The surface of Endonuclease III covered by this 63-residue minibinder has two contrasting sides. On one, the target's N-terminal helix presents aromatic and aliphatic side chains beside a glutamate. On the other, a loop from much later in the chain runs into a helix rich in acidic residues. A methionine near the target's C-terminus completes the site.

The target sequence is: MSSYLREVLLEIYRGLYYHFGPQHWWPAESPFEVCVGAILTQNTNWRNVERAIENLKTRGFLSPEALHRLSVEELAGLIRPAGYFRIKAQRLKAFVDFLVSRYEGELSALAEKETDEIRKELLSIKGIGPETADSILLYALERPVFVVDAYTKRILLRHGLTTEEAGYDELQELFMKSLPRDTQLYNEYHALLVACGKHYCLSRKPRCSSSEKNSCPLVRVMT

The binder starts as: MTPEEMQATTARIRQLVRRMNDPATSRAEFEAALREVFGLMKAAPAPSDRKRLVRRFVDFIGQ

The two are predicted to dock like this:
Amino acid sequence: MSSYLREVLLEIYRGLYYHFGPQHWWPAESPFEVCVGAILTQNTNWRNVERAIENLKTRGFLSPEALHRLSVEELAGLIRPAGYFRIKAQRLKAFVDFLVSRYEGELSALAEKETDEIRKELLSIKGIGPETADSILLYALERPVFVVDAYTKRILLRHGLTTEEAGYDELQELFMKSLPRDTQLYNEYHALLVACGKHYCLSRKPRCSSSEKNSCPLVRVMT
Amino acid sequence: MTPEEMQATTARIRQLVRRMNDPATSRAEFEAALREVFGLMKAAPAPSDRKRLVRRFVDFIGQ
């Protein structure tokens, strides 16, 4: 039997999907590029990540083996457009060194493990938190793991579906215990929540019902 | 909150989650139950108590 919590979360999904359409996440040419993007996107906009990735591509460094051979300092220079480039270089090197040393640089070898095992290993990498690890699992490895971010929490808080005290794990489990275990659903849902957070559910002046033409697609969901 | 208060609040949250999962429960009754759960969490005086109650709520949803 479906719970009403499942029905509410699916109502949100359908409202967002009807309004925004398919989001086509994650724009990348390879699963490894998704991993690099997920690490670089921390505290910056996507355009800056694209510039950093282009620097790596044009110089032939967008591969585990090539990045493994770079010093942190060399890598920091190449990813400068992403901002916070010294700490991001350390995080990216930590990920690449992990992949090379344990899996011979092969994401496909990592992907042979169970999802929970992969997640535990990714979280053990310095500077890799749950959002980044789960982005790699969902978008690079196509595992049915829901990704939670600040947009998700803000939207759910404003609609009375969570509390300030809920952490990443509690929010993720709310979705995963309520929704079908479906990778494409999780992929699209996360992307749609980001779109809603960027265009309507703003942190400082939410566009809930400020005008009927610009009303948030969720304005009538649980108030 | 005392151990007795935590136990009573946890028991009430479990009861409310059972109501939320009952096929006979209306949409309005579901929404009221969810609001009461979050109200009980907010009423807890310490952040650690509130975090513990959130964890218990999420655990009950999966049951």
């Amino acid at each position: 039997m479906s719970s009403y919590l499942r029905e509410v979360l699916l109502e949100i999904y359908r409202g967002l999907y009807y309004h925004f359409g398919p989001q086509h996440w994650w724009p990348a040419e390879s699963p490894f590029e998704v991993c690099v993007g997920a690490i670089l996107t921390q505290n910056t906009n996507w355009r800056n990540v694209e510039r950093a990735i282009e620097n790596l591509k044009t110089r032939g460094f967008l591969s585990p083996e090539a990045l493994h051979r770079l010093s942190v300092e060399e890598l920091a220079g190449l990813i400068r457009p992403a901002g916070y480039f010294r700490i991001k270089a350390q995080r990216l090197k930590a990920f690449v060194d992990f992949l090379v040393s344990r899996y011979e640089g092969e994401l496909s070898a990592l992907a042979e493990k169970e999802t929970d095992e992969i997640r535990k290993e990714l979280l053990s990498i310095k500077g890799i938190g749950p959002e980044t690890a789960d982005s790699i699992l969902l978008y690079a490895l196509e595992r049915p793991v829901f990704v939670v971010d600040a947009y998700t929490k803000r939207i759910l808080l404003r609609h009375g579906l969570t509390t300030e005290e809920a952490g990443y794990d509690e929010l993720q489990e709310l979705f995963m215990k309520s929704l079908p275990r479906d990778t494409q659903l999780y992929n699209e849902y996360h992307a749609l929540l980001v779109a809603c957070g960027k265009h309507y559910c703003l942190s400082r002046k939410p566009r809930c019902s400020s005008s009927e033409k610009n009303s948030c697609p969720l304005v009538r969901v649980m108030t | 909150m005392t151990p007795e208060e935590m136990q009573a609040t946890t028991a009430r949250i479990r009861q409310l989650v059972r109501r939320m999962n009952d096929p006979a429960t209306s949409r309005a009754e579901f929404e009221a139950a969810l609001r009461e759960v979050f109200g009980l969490m907010k009423a807890a005086p310490a952040p650690s108590d509130r975090k513990r109650l959130v964890r218990r709520f999420v655990d009950f949803i999966g049951q």

The binder's second helix and the loop before it meet target Tyr4, Leu5 and Glu11, and that helix continues past Met222 to the target loop around Thr163. The third binder helix lies along target Glu165, Glu170 and Glu173 before returning to Leu5. All structures and effects on binding described here come from computational prediction, with none measured in the laboratory. Each round tests a mutation against the parent sequence, meaning the best design so far.

Predicted binding affinity following M41I, the first mutation, turns out higher. In the binder's second helix, Met41 only grazes target Thr163, and isoleucine does the same, so the contacts do not explain the gain. M41I becomes part of the parent sequence.

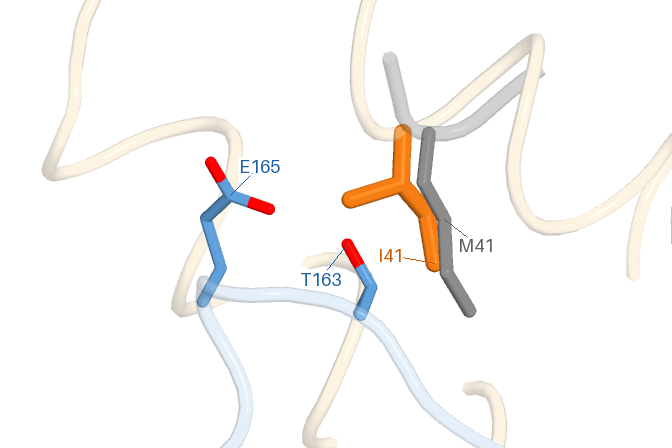
M41I is shown near target Thr163 and Glu165, with the old side chain in gray, the new one in orange and target residues in blue. Here and below, any dashes link polar atoms that lie close in one sampled model; some don't hold up in repeat predictions, and the text doesn't count them.

Under R55N, modelled affinity for the target goes down. Arg55, in the binder's third helix, rests against target Glu170 and forms salt bridges with both Glu170 and Glu173. The short, neutral asparagine still touches Glu170 but makes neither bridge, and binder Thr25 loses its backbone hydrogen bond to target Tyr4. New contacts appear, including salt bridges from binder Lys51 to target Glu170 and from binder Asp59 to target Lys177, but they apparently fail to compensate. Arg55 stays.

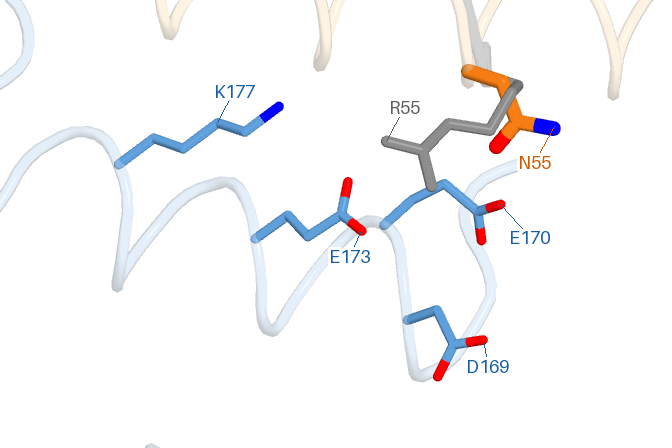
R55N is shown with target Asp169, Glu170, Glu173 and Lys177.

Under R55M, the computed affinity of this binder moves downward. Methionine offers much of arginine's length and still lies against target Glu170, yet both salt bridges are again missing, and binder Lys51 and Asp59 form the same substitute pairs. Since a polar and a nonpolar replacement both fall short, positive charge is probably what suits this acidic patch. The parent sequence is unchanged.

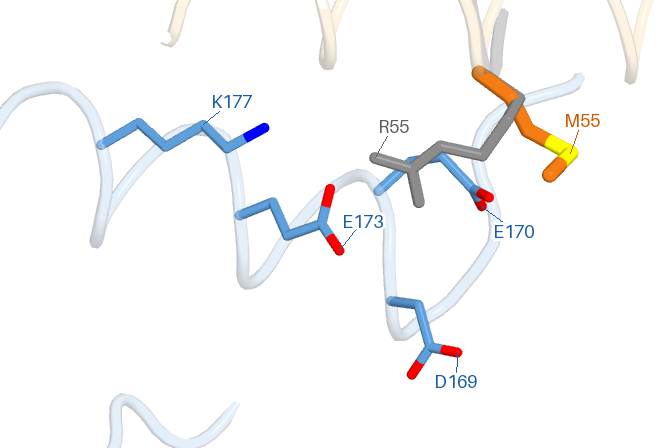
R55M is shown beside target Asp169, Glu170, Glu173 and Lys177.

The prediction for R50Y is much poorer binding. Arg50, early in the binder's third helix, lies against target Glu165 and forms a salt bridge with it. With tyrosine there, the binder cannot be placed reliably on the target, so no new contacts can be described. Loss of the charge pair is a plausible cause, although the bulk of the ring could also matter. Arg50 is retained.

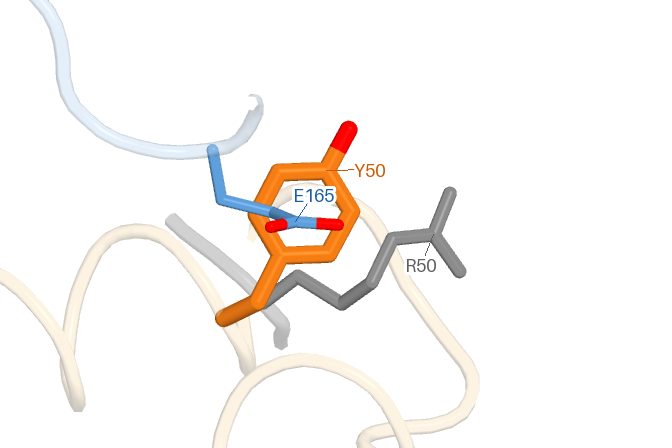
R50Y is shown with target Glu165.

For the V54R variant, binding to the target is expected to deteriorate. Val54 of the binder's third helix sits against target Glu165, Ala166 and Glu170. Arginine keeps these contacts, forms salt bridges with both glutamates and donates a hydrogen bond to the Glu165 backbone. However, its binder neighbour Arg55 loses its own bridge to Glu170. The two arginines may compete for one carboxylate, which would explain why more positive charge fails to help even on an acidic surface. Valine is kept.

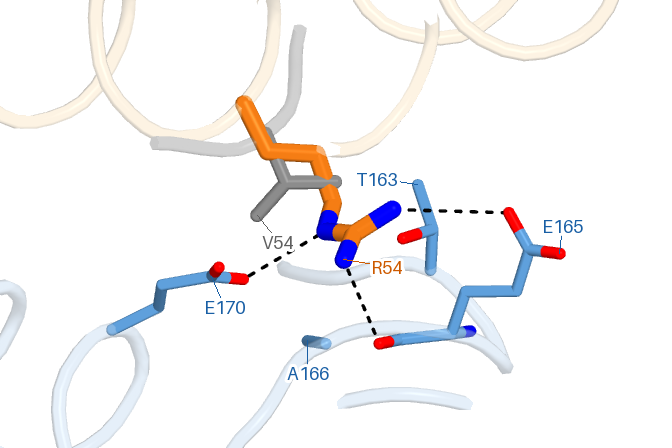
V54R is shown among target Thr163, Glu165, Ala166 and Glu170.

Applied to the parent sequence, L34A strongly disfavors predicted binding. Leu34, in the binder's second helix, leans on target Met222, which alanine scarcely reaches. Hydrogen bonding to target Tyr4 also shifts, with a bond lost from the backbone of binder Thr25 and one gained from binder Arg27. Removing most of this hydrophobic side chain probably leaves a gap that alters how the helix settles. The mutation is discarded.

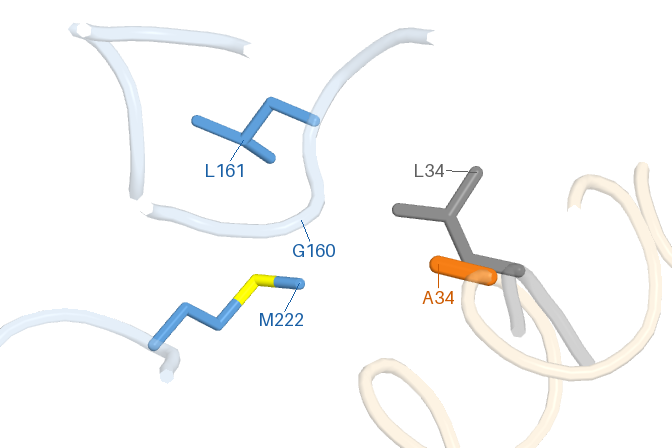
L34A is shown with target Gly160, Leu161 and Met222.

Computed affinity following Q63E turns out higher. Neither glutamine nor glutamate at the binder's C-terminus makes a lasting contact with the target, so the interface offers no direct explanation. Q63E joins M41I in the parent sequence.

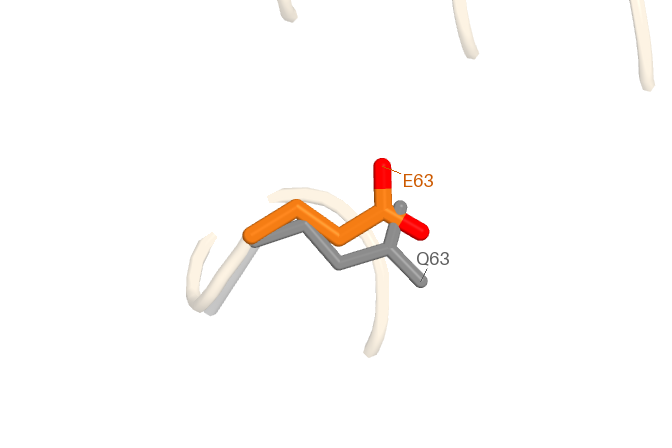
Q63E is shown with no target residue close enough to be drawn.

Under E31R, predicted affinity for the target holds roughly steady. Both glutamate and arginine at this position in the binder's second helix lie against target Met222. Elsewhere, binder Ile41 gains contact with target Glu165, while binder Phe38 loses contact with target Gly160. Tolerance of a charge reversal suggests that the contact depends on the aliphatic stem the two side chains share. With no clear gain, Glu31 remains.

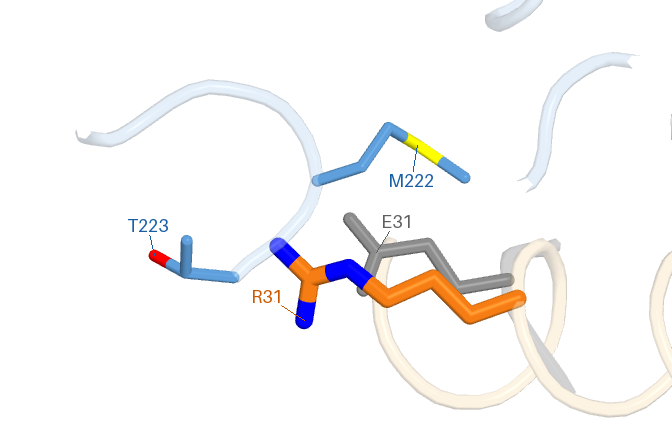
E31R is shown beside target Met222 and Thr223.

Under L34K, the modelled affinity of this binder moves sharply downward. In the current parent sequence, binder Leu34 only brushes target Gly160, Leu161 and Met222. Lysine adds a hydrogen bond to the Gly160 backbone, but the binder loses the Thr25 hydrogen bond to target Tyr4, the Arg27 salt bridge to target Glu11 and the Phe38 contact with target Gly160. Taken with the alanine round, this suggests that leucine's hydrophobic bulk helps seat the whole helix, even when its direct contacts are light. Leu34 is kept.

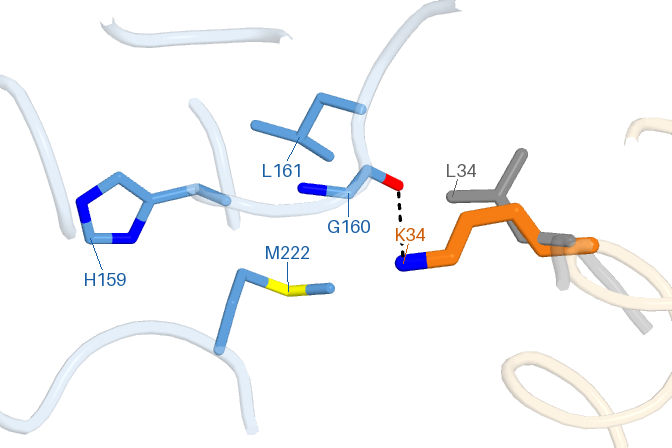
L34K is shown with target His159, Gly160, Leu161 and Met222.

The computed result of R27I is poorer binding. Arg27, at the start of the binder's second helix, both lies against target Tyr4 and forms a salt bridge with target Glu11. Isoleucine preserves the contact with the tyrosine but cannot pair with the glutamate. The lost bridge is the likeliest cause, though other contacts also shift, with binder Phe38 leaving target Gly160 and binder Asp59 pairing with target Lys177. The arginine stays.

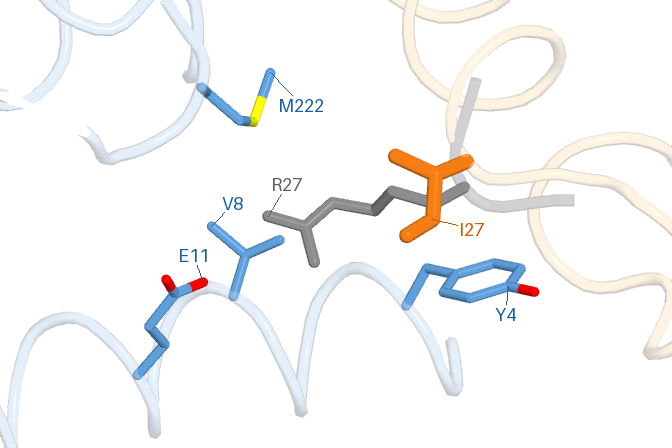
R27I is shown with target Tyr4, Val8, Glu11 and Met222.

For the F38M variant, binding to the target is predicted to improve. Phe38, in the binder's second helix, spans the target loop from Gly160 to Thr163, whereas methionine contacts only Leu161 and Thr162. At the same time, binder Ile41 and Lys42 settle against target Thr163, and binder Val54 loses contact with target Glu170. The slimmer, more flexible side chain may let the next helical turn approach the loop more closely. F38M is carried forward with M41I and Q63E.

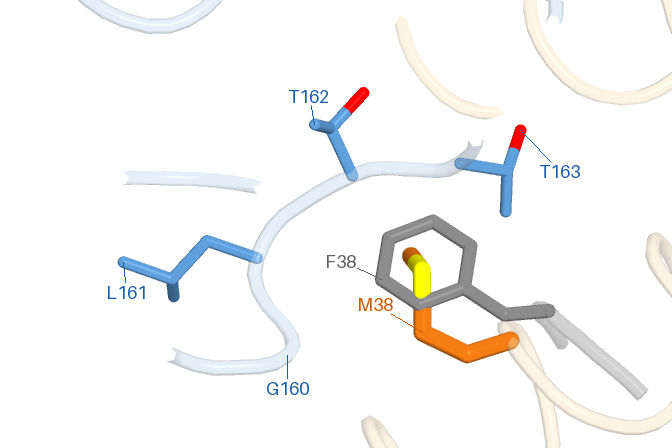
F38M is shown against target Gly160, Leu161, Thr162 and Thr163.

Applied to this new parent sequence, R55E strongly disfavors modelled binding. Glutamate still touches target Glu170, but it replaces the salt bridges to Glu170 and Glu173 with a close approach between negative charges. A new bridge from binder Lys51 to Glu170 does not rescue the design. The penalty is larger than those of the earlier neutral replacements, consistent with repulsion being added to lost attraction. Arg55 is again retained.

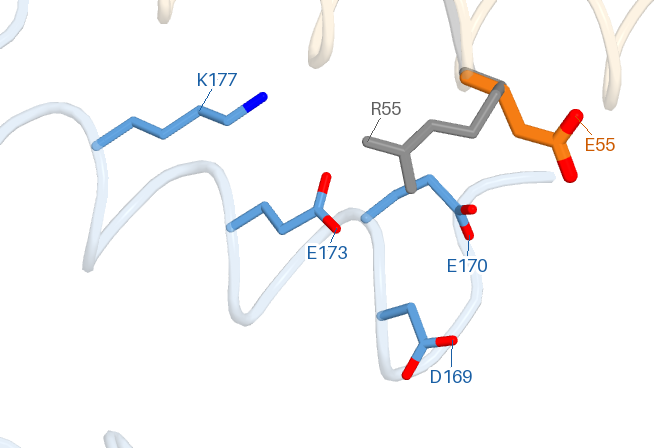
R55E is shown facing target Asp169, Glu170, Glu173 and Lys177.

Predicted affinity following T25V turns out essentially unchanged. This binder loop residue hydrogen-bonds to target Tyr4 through its backbone, and valine preserves the bond. Because the two side chains are similar in shape, the result suggests that the threonine hydroxyl contributes little. The parent sequence keeps Thr25.

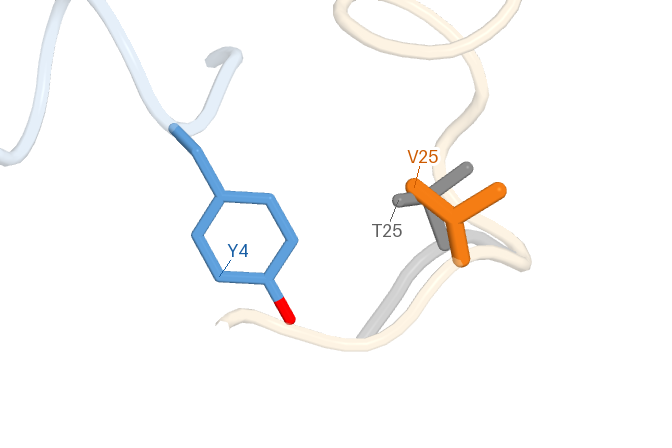
T25V is shown next to target Tyr4.

Under F30Y, computed affinity for the target goes down steeply. Phe30, in the binder's second helix, rests on target Tyr4 and Leu5. Tyrosine keeps both contacts and adds a hydrogen bond to the Leu5 backbone, while binder Leu34 gains contact with target Met222. However, binder Arg27 loses a backbone hydrogen bond to Tyr4. Accommodating a hydroxyl in this nonpolar spot, and stripping it of water, may cost more than the new bond returns. Phenylalanine remains.

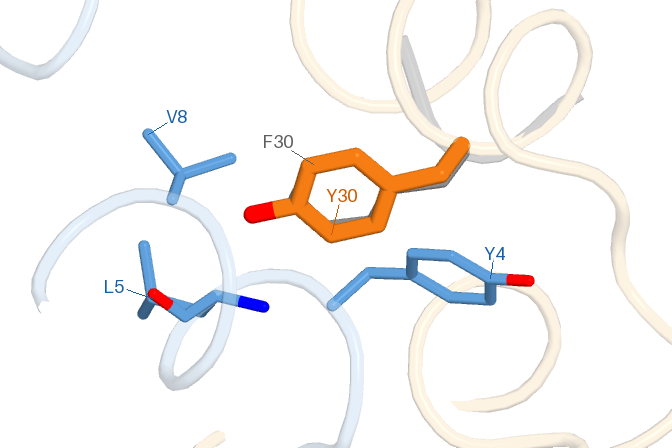
F30Y is shown with target Tyr4, Leu5 and Val8.

Under I61M, the expected affinity of this binder moves far downward. Ile61, near the end of the binder's third helix, contacts target Leu5, as does methionine. Further back along that helix, Val54 trades its contact with target Glu165 for one with Glu170. These changes do not readily explain so large a loss, although the branched, less flexible isoleucine may fit Leu5 better. The mutation is not adopted.

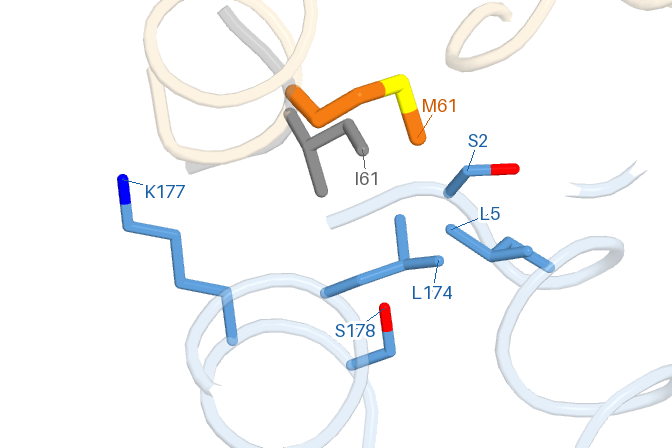
I61M is shown among target Ser2, Leu5, Leu174, Lys177 and Ser178.

The modelled outcome of I41F is much poorer binding. Both side chains lie against target Thr163, but with phenylalanine, binder Lys42 loses its contact with that threonine. In the binder's third helix, Val54 shifts from target Glu165 to Glu170, Arg55 no longer rests against Glu170, and Asp59 gains a salt bridge to target Lys177. The ring may be too bulky to let its neighbours sit as before. Since isoleucine also outperforms methionine here, a compact, branched side chain seems preferred, and Ile41 stays.

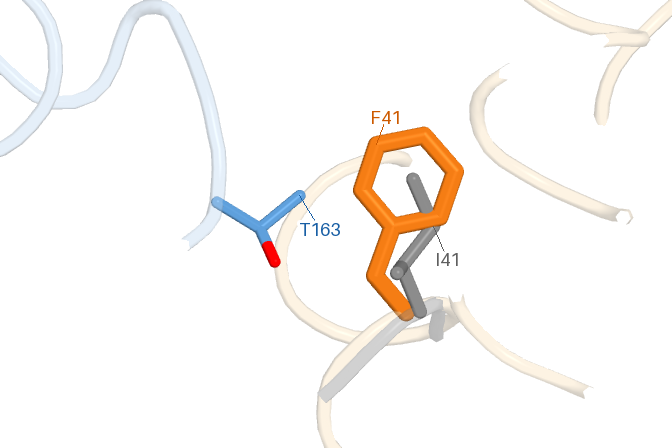
I41F is shown beside target Thr163.

The best design overall combines F38M, M41I and Q63E. It is predicted to bind far better than the starting design, and its interface is modelled with confidence.

Its sequence is: MTPEEMQATTARIRQLVRRMNDPATSRAEFEAALREVMGLIKAAPAPSDRKRLVRRFVDFIGE

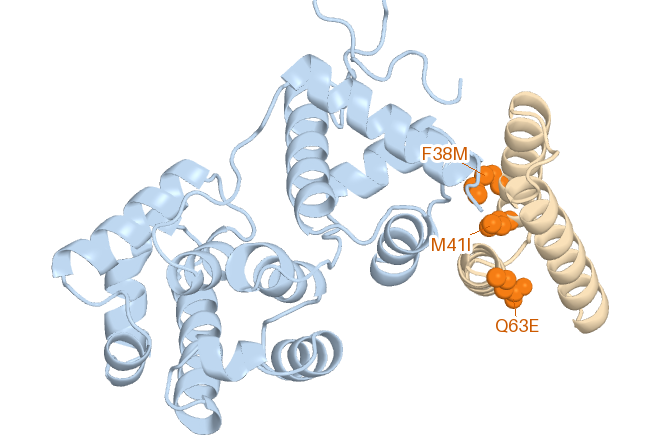
The whole final complex is shown with the target in pale blue, the binder in pale orange and the side chains changed by F38M, M41I and Q63E as orange spheres.

Against this target, the predictions favor a binder with arginines placed opposite particular glutamates: binder Arg27 for target Glu11, Arg50 for Glu165, and Arg55 for Glu170 and Glu173. They also favor closely fitted hydrophobic side chains. Binder Phe30 and Ile61 cover the target's N-terminal helix, Leu34 supplies bulk near target Met222, and a flexible Met38 and compact Ile41 meet the target loop from Leu161 to Thr163. Glutamate is preferred at binder position 63 for reasons the contacts do not reveal, while positions 25 and 31 tolerate the replacements tried.

The predictions argue against neutralizing any of those three arginines, especially against reversing the charge at binder position 55, and against replacing the small Val54 with another arginine. They likewise disfavor a small or charged residue at binder position 34, a hydroxyl on the ring at 30, an aromatic ring at 41 and methionine at 61. On this surface, an added hydrogen bond or salt bridge is not expected to help when it comes at the expense of contacts the binder already makes.